The target was ribonuclease VapC from Rhodobacterales: MIILDTNVLSEVQRPAPDPNVMAWLDAQEPGNLYVTAITAEELLFGAFILPTGDRKTRLVGTIEAMLQDDFAGRILPYDGAASLFYAMRVSRARERGVSIGHADGQIGAIVAAQQAASIATRDTAPFQAMGVGVINPWEYQP

The starting antibody Fv, with each chain numbered sequentially, was: VH: QVQLVQSGAEVKKPGASVKVSCKAFGYKFTTYGIHWVRQAPGQGLEWVGWIIPSNGNTNYAQKFQGRVTMTRDTSISTAYMELSRLRSDDTAVYYCARRFFTEVRFAIWGQGTMVTVSS VL: DIQMTQSPSSVSASVGDRVTIACRASEWEDSKLNWYQQRPGKAPQLLIYAASMLQSGVPSRFSGSGSGTDFTLTINSLQPEDFATYYCQQYGDERLTFGGGTKLEIK

Structure prediction before any mutation:
């Protein structure tokens, strides 16, 4: 199980995405790729705040279709188990003087609640501080 | 090996229907969208539509609305395209293609199925 | 639907030449454009995606550029295997469209 952070999906949506990220994604079995409800929220919110117009309409539709079709059954909730891992892992990092943003803490908590899961992200530090497995697709060499 | 294998060539009369199959090998069928693209003899490529195998959702080119039906059988990893009320200008090679996970690009194509519509 | 106008419809060139093929979208799109090569009797093969990204296994003599409405495929130092028909394809909308094709012929 590999959970994709928001920045991985945002990279795919850019004009001329990073070749290492695309090569890494192409090498994965899609049935093993998951997103969190937190990432789904971040992607949708980023599109909904765009100015009204055709670009906004297309982007919202694209993100909704990706979440409903490409990630059908693979959007992980923030639930009671995740909330416990958030409290434990984020408080432990705070005791060590490491500040973790609220959204990153929630995403990392979802990852920690899964058996044998890793997160794919460009921003590795908060997740390493939470003691979860981390993959950086920008450093992938095929 | 990732592969799409299509059903054999078909000869049909105007007004009939044709159903082309596309069987997937070497990957988890339900995790990739399947698109259908046709090419009339000596002509360019024309997108027909897509199906999402996991949920059966479809989207068709406006030209084919009301005449095309795309289905799948996930138990045998097979997608189908049915085109009804055939006309002579439906004579074409029909390809299935697998999209990439999050991007609409086609690196994996079926071998094509020739459908000939003649009286 | 976004319509794709591809030009020229055919071009004659020699091995070693540089060739540029153009594709124009009827509406602005955010680099959601692919390029395909098709040899006679074969399925199309992906060359370029996202306007400029080279597909794995495609030779570096192929390159794509452009944004908005105007896109180009460039082939540097043509090889004998490059004589084929080339198609652009947009995916900036739910309903995909292809360009009319450009046939690249040996001079």
């Amino acid at each position: 199980m590999i959970i994709l952070d928001t920045n991985v999906l945002s990279e795919v949506q850019r004009p001329a995405p990073d070749p290492n990220v695309m090569a890494w994604l192409d090498a994965q079995e899609p049935g093993n790729l998951y997103v969190t409800a937190i990432t789904a929220e971040e992607l949708l919110f980023g599109a909904f705040i765009l100015p009204t117009g055709d670009r906004k309409t297309r982007l919202v539709g694209t993100i909704e279709a990706m979440l409903q079709d490409d990630f059908a059954g693979r959007i992980l909730p923030y639930d009671g188990a995740a909330s416990l891992f958030y409290a434990m892992r984020v408080s432990r990092a705070r005791e060590r003087g490491v500040s973790i943003g609220h959204a990153d803490g929630q995403i990392g908590a979802i990852v920690a609640a899964q058996q044998a899961a890793s997160i794919a992200t460009r921003d590795t530090a908060p997740f390493q501080a939470m003691g979860v497995g981390v993959i950086n697709p920008w450093e992938y060499q095929p | 090996q990732v592969q799409l294998v299509q059903s054999g060539a078909e000869v049909k009369k105007p007004g009939a229907s044709v159903k082309v199959s596309c069987k997937a090998f070497g990957y988890k069928f339900t995790t990739y969208g399947i698109h259908w693209v046709r090419q009339a003899p000596g002509q360019g490529l024309e997108w027909v539509g897509w199906i999402i195998p996991s949920n059966g959702n479809t989207n068709y080119a406006q030209k084919f609305q009301g005449r095309v039906t795309m289905t799948r059988d996930t138990s045998i990893s097979t997608a189908y395209m049915e085109l009804s009320r055939l006309r002579s200008d439906d004579t074409a090679v029909y390809y299935c293609a697998r999209r990439f996970f999050t991007e609409v690009r086609f690196a994996i194509w079926g071998q094509g199925t020739m459908v000939t519509v003649s009286s | 639907d976004i319509q794709m106008t591809q030009s020229p419809s055919s071009v004659s060139a020699s091995v070693g030449d540089r060739v540029t093929i153009a594709c124009r979208a009827s509406e602005w799109e955010d680099s959601k454009l692919n390029w395909y090569q098709q040899r006679p009797g074969k399925a199309p093969q992906l060359l370029i995606y996202a306007a400029s990204m080279l597909q794995s296994g495609v030779p570096s003599r192929f390159s794509g550029s452009g944004s908005g409405t105007d896109f180009t495929l460039t082939i540097n130092s043509l090889q004998p295997e490059d004589f084929a028909t080339y198609y652009c394809q947009q995916y900036g909308d739910e309903r995909l469209t292809f360009g009319g094709g450009t046939k690249l012929e040996i001079k």

All structures and effects on binding were computed, and none was tested by experiment.

The first trial changed heavy Phe100 to Gln in CDR-H3, and this variant was predicted to bind far more tightly than its parent, the starting design. The ring had rested against target Asp26, whereas the amide hydrogen-bonded to it. A polar partner probably suited the carboxylate better, even though contacts with target Val12, Gln13 and Asp69 were lost elsewhere. This variant became the parent.

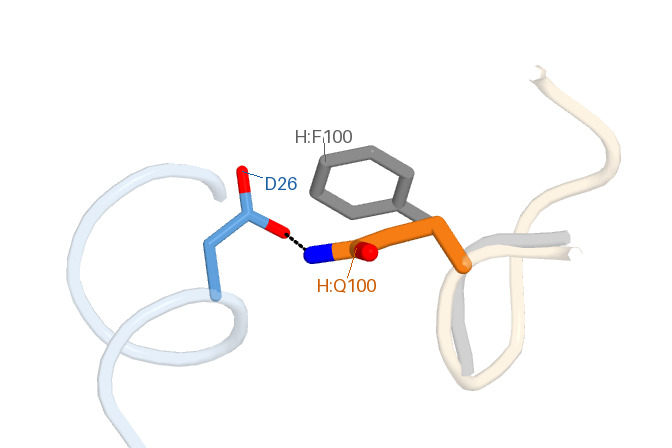
Heavy Phe100 to Gln beside target Asp26, with the old side chain gray, the new one orange and the target blue. Here and below, any dashes link polar atoms that lie close in one sampled model; the text follows the consensus of the predictions, so the two can differ.

When heavy Arg99 to Tyr was applied in the same loop, predicted binding fell sharply. Arginine had formed a salt bridge with target Asp70, which neutral tyrosine could not replace. The variant could not be placed reliably on the target, so the lost charge pair was only a likely cause. Arg99 stayed.

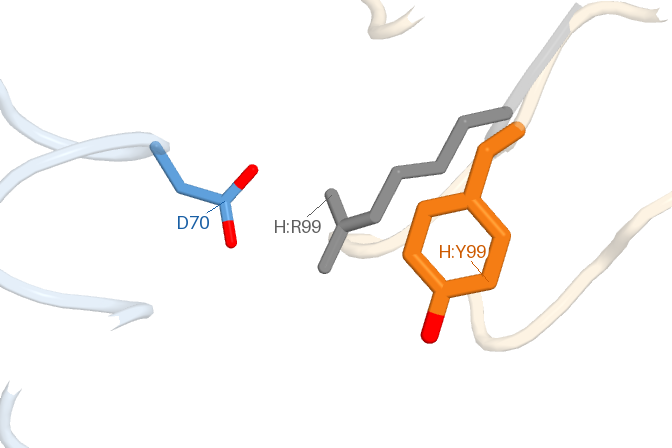
Heavy Arg99 to Tyr, laid onto the parent's pose, near target Asp70.

Next under evaluation was heavy Tyr32 to Trp in CDR-H1, and the result was a looser binder in the model. Both rings lay against target Pro30, and heavy Thr31 gained a contact with target Gly31. These contacts did not explain the decline, and the parent kept its tyrosine.

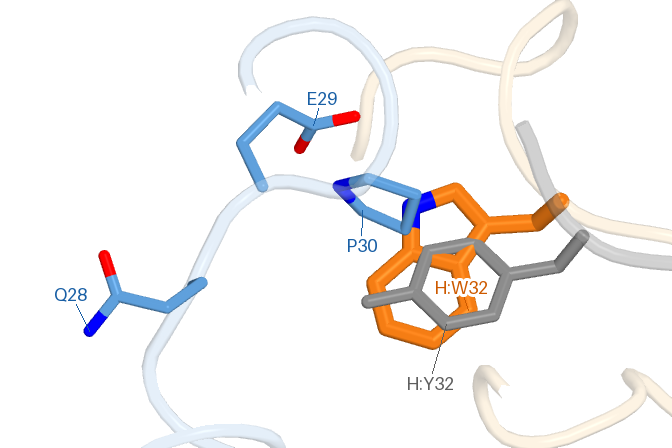
Heavy Tyr32 to Trp with target Gln28, Glu29 and Pro30.

Once heavy Arg105 to Asn was introduced in CDR-H3, the modeled interaction weakened greatly. The arginine had made a salt bridge with target Asp26, and a short, uncharged amide was presumably a poor substitute, although the variant's binding geometry was too uncertain to inspect. The mutation was dropped.

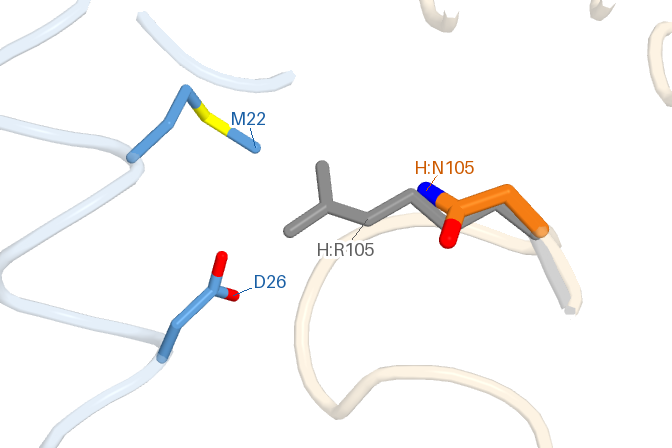
Heavy Arg105 to Asn, laid onto the parent's pose, near target Met22 and Asp26.

Checked in silico, heavy Phe101 to Arg looked like a major downgrade. This CDR-H3 ring had nestled among target Pro30, Leu33, Asp70 and Phe71. No dependable structure emerged for the variant complex, but a charged group probably fitted this mostly nonpolar patch badly, even with an aspartate nearby. Phe101 was retained.

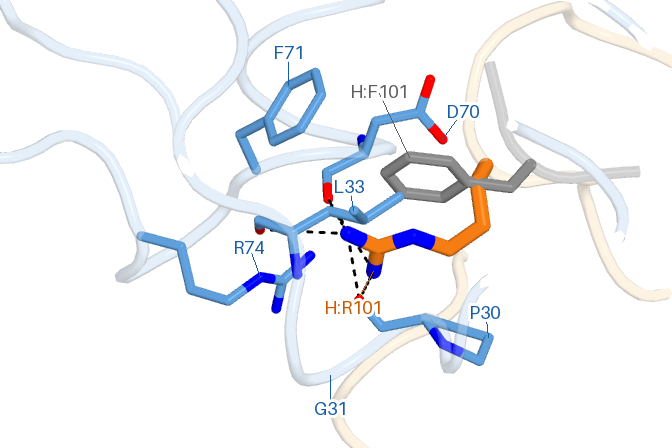
Heavy Phe101 to Arg among target Pro30, Leu33, Asp70, Phe71 and Arg74.

According to the structural model, heavy Thr102 to Leu greatly increased binding. From its place in CDR-H3, threonine had touched target Met66 and Phe71. Leucine kept both and also reached target Leu9, Val12, Leu25 and Asp70. It appeared to fill a hydrophobic pocket between helices, outweighing a lost hydrogen bond from heavy Thr31 to target Glu29. Leu102 was carried forward.

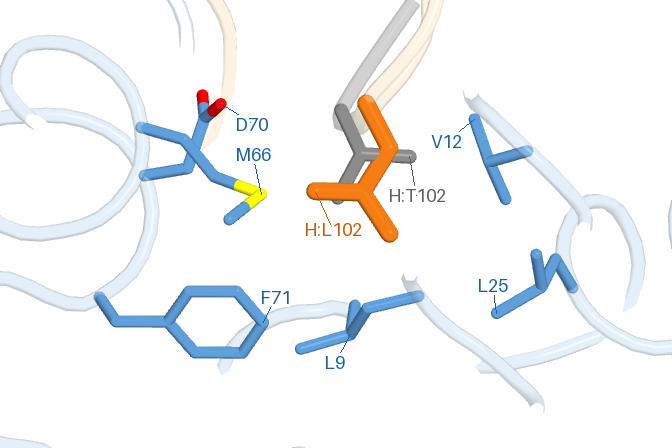
Heavy Thr102 to Leu among target Leu9, Val12, Leu25, Met66, Asp70 and Phe71.

The heavy Leu102 to Tyr variant was predicted to bind less tightly than the parent. Tyrosine still touched target Val12 and Leu25, but gave up Leu9, Met66, Asp70 and Phe71. It instead lay against target Met22 and hydrogen-bonded to that residue's backbone and to target Asp26. The new bonds apparently did not repay the lost packing, and leucine remained.

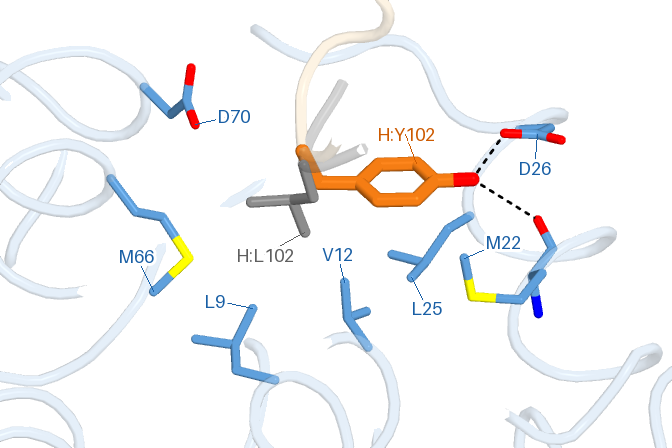
Heavy Leu102 to Tyr with target Val12, Met22, Leu25, Asp26 and their neighbors.

With heavy Arg105 to Lys applied, computed binding went down. Lysine preserved the salt bridge to target Asp26. Elsewhere, hydrogen bonds to target Glu29 and Arg58 appeared, while heavy Leu102 lost touch with target Val12. Charge alone therefore seemed insufficient, perhaps because arginine's broad guanidinium group engaged the carboxylate better. The parent kept Arg105.

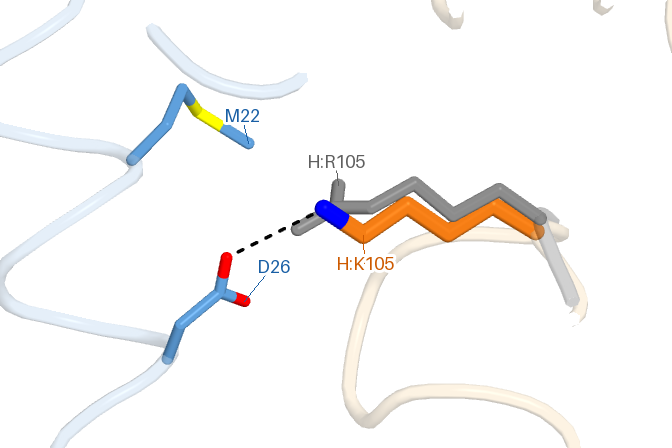
Heavy Arg105 to Lys near target Met22 and Asp26.

The next trial evaluated heavy Glu103 to Val in CDR-H3, and the result was a tighter predicted binder. Glutamate had leaned on target Met22, while valine touched both Met22 and Val12, plausibly a better match for these nonpolar residues. Heavy Thr31, Trp50 and Phe101 also gained contacts with target Gly31, Asp69 and Leu25, respectively, although heavy Gln100 lost its hydrogen bond to target Asp26. Val103 joined the parent.

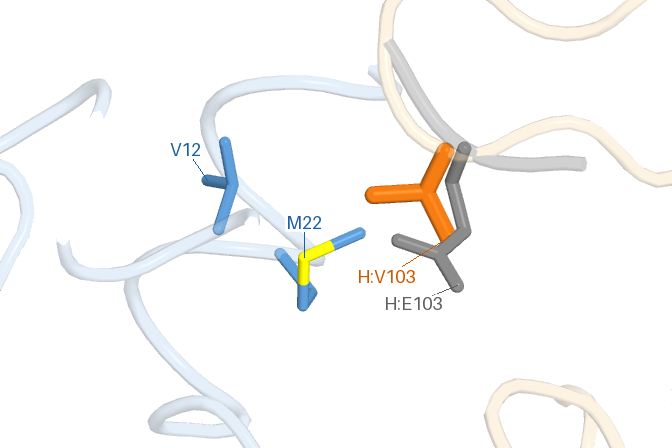
Heavy Glu103 to Val beside target Val12 and Met22.

Once heavy Leu102 to Asn was introduced, the predicted interaction became much weaker. Asparagine touched target Val12 and Leu25 and hydrogen-bonded to Asp26, but abandoned the rest of the pocket and a backbone hydrogen bond to target Gln13. Packing by heavy Trp50, Phe101 and Val103 also thinned. Since asparagine is not much smaller than leucine, polarity was the likelier problem. The variant was set aside.

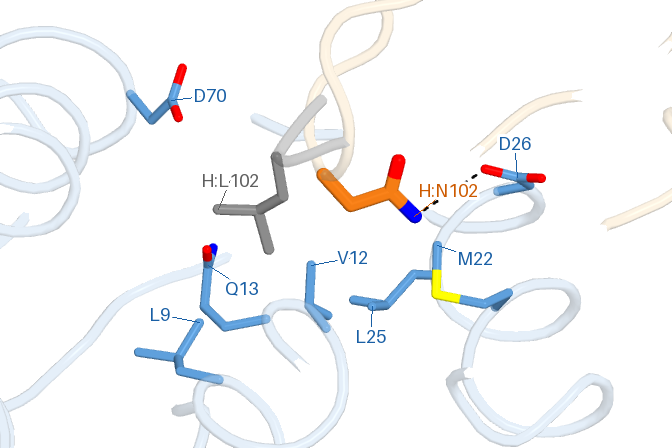
Heavy Leu102 to Asn with target Val12, Gln13, Leu25, Asp26 and their neighbors.

Examined computationally, heavy Leu102 to Phe looked like a large step down. The ring retained target Val12, Leu25 and Phe71 and reached Leu4 and Leu33, but lost Leu9, Gln13, Met66 and Asp70. Meanwhile, neighboring heavy Phe101 came away from target Leu25 and Leu33, suggesting that the two rings competed for space. Shape seemed to matter as well as hydrophobicity, and Leu102 stayed.

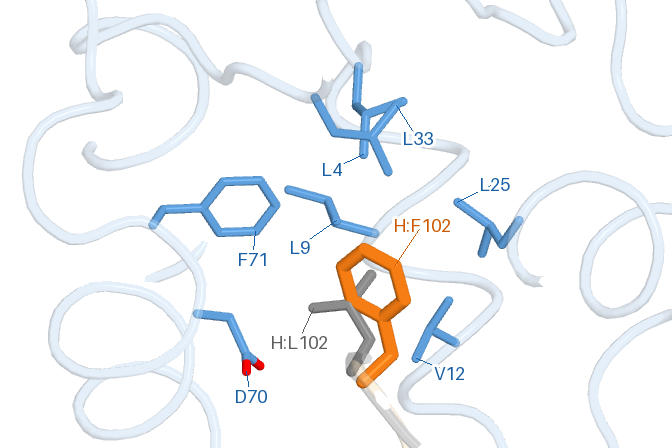
Heavy Leu102 to Phe with target Leu4, Val12, Leu25, Leu33, Phe71 and their neighbors.

In the model, heavy Thr31 to Asp in CDR-H1, together with light Glu29 to Ile in CDR-L1, increased binding. Threonine had touched target Pro30 and Gly31. Aspartate kept the proline contact and hydrogen-bonded to the glycine backbone, despite sitting near the like charge of target Glu29. Light residue 29 made no consistent target contact in either form, but its loop's contacts changed. Light Asp30 replaced light Glu27 in a salt bridge to target Arg58, light Trp28 settled against that arginine, and light Lys32 hydrogen-bonded to target Thr62. Heavy Phe101 and Val103 lost target Leu25 and Val12, respectively. Both mutations were carried forward, and this trial could not divide the credit between them.

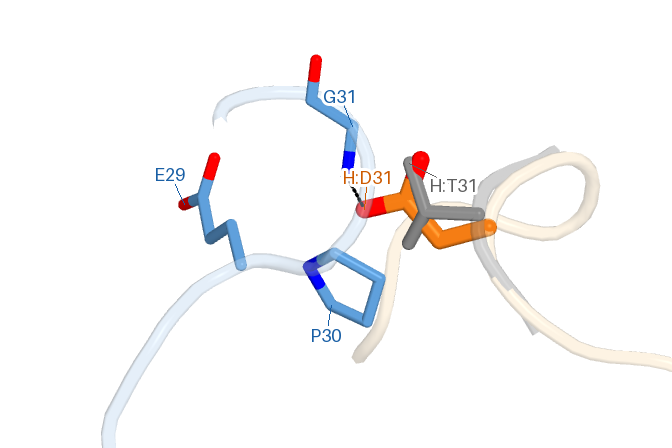
Heavy Thr31 to Asp beside target Glu29, Pro30 and Gly31.

The heavy Asp31 to Ser variant was expected to bind about as tightly as the parent. Serine preserved the contact with target Pro30 and the bond to the Gly31 backbone, so a negative charge seemed unnecessary here. It also hydrogen-bonded to target Glu29, which heavy Lys28 now touched, but these additions brought no clear benefit. Asp31 was kept.

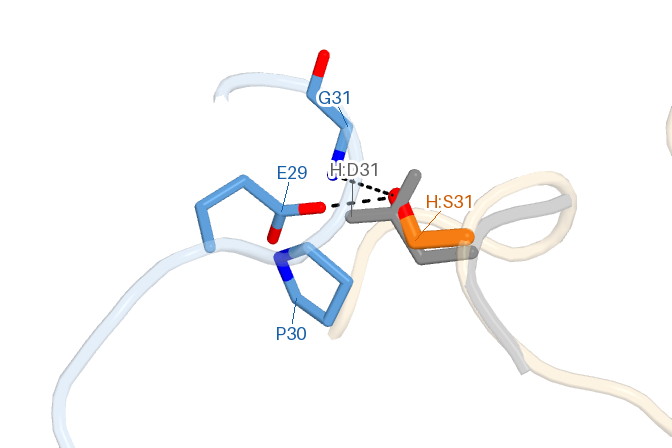
Heavy Asp31 to Ser beside target Glu29, Pro30 and Gly31.

When heavy Asp31 to Val was applied, predicted binding dropped. Valine rested against target Pro30 and Gly31, but its side chain could not hydrogen-bond as aspartate and serine had. That loss may have explained the decline, which came despite heavy Arg99 regaining a salt bridge to target Asp70 that the parent by then lacked. The mutation was not kept.

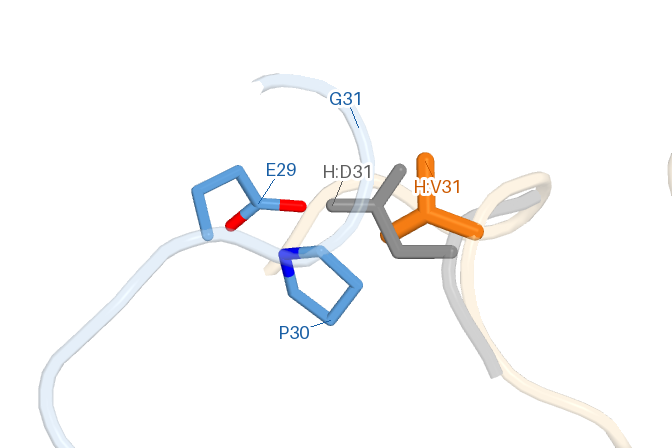
Heavy Asp31 to Val beside target Glu29, Pro30 and Gly31.

The best design overall carried heavy Asp31, Gln100, Leu102 and Val103 with light Ile29, and was predicted to bind far more tightly than the start: VH: QVQLVQSGAEVKKPGASVKVSCKAFGYKFTDYGIHWVRQAPGQGLEWVGWIIPSNGNTNYAQKFQGRVTMTRDTSISTAYMELSRLRSDDTAVYYCARRQFLVVRFAIWGQGTMVTVSS VL: DIQMTQSPSSVSASVGDRVTIACRASEWIDSKLNWYQQRPGKAPQLLIYAASMLQSGVPSRFSGSGSGTDFTLTINSLQPEDFATYYCQQYGDERLTFGGGTKLEIK

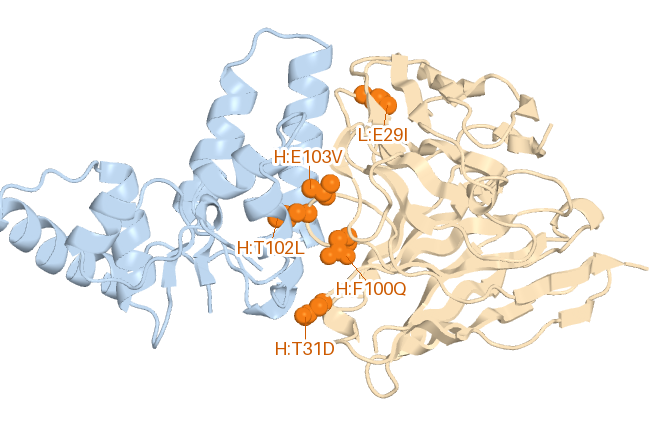
The final complex, with the target pale blue, the binder pale orange and side chains that differ from the start as orange spheres.

Taken together, the predictions favored a CDR-H3 with a hydrophobic center and polar flanks. The center called for heavy Phe101 against target Pro30, Leu33 and Phe71, heavy Leu102 in the pocket lined by target Leu9, Leu25 and Met66, and a small nonpolar heavy Val103 on target Met22. On the flanks, target Asp26 was best served by a hydrogen bond from heavy Gln100, present again in the final design, and a salt bridge from heavy Arg105. Arginine was also preferred to tyrosine at heavy 99, although its salt bridge came and went. In CDR-H1, the models favored heavy Tyr32 over tryptophan and, at heavy 31, a small polar residue able to bond to the target Gly31 backbone. They argued against aromatic or polar residues at heavy 102, charges in the hydrophobic center, a nonpolar ring facing target Asp26, and replacing heavy Arg105, even with lysine.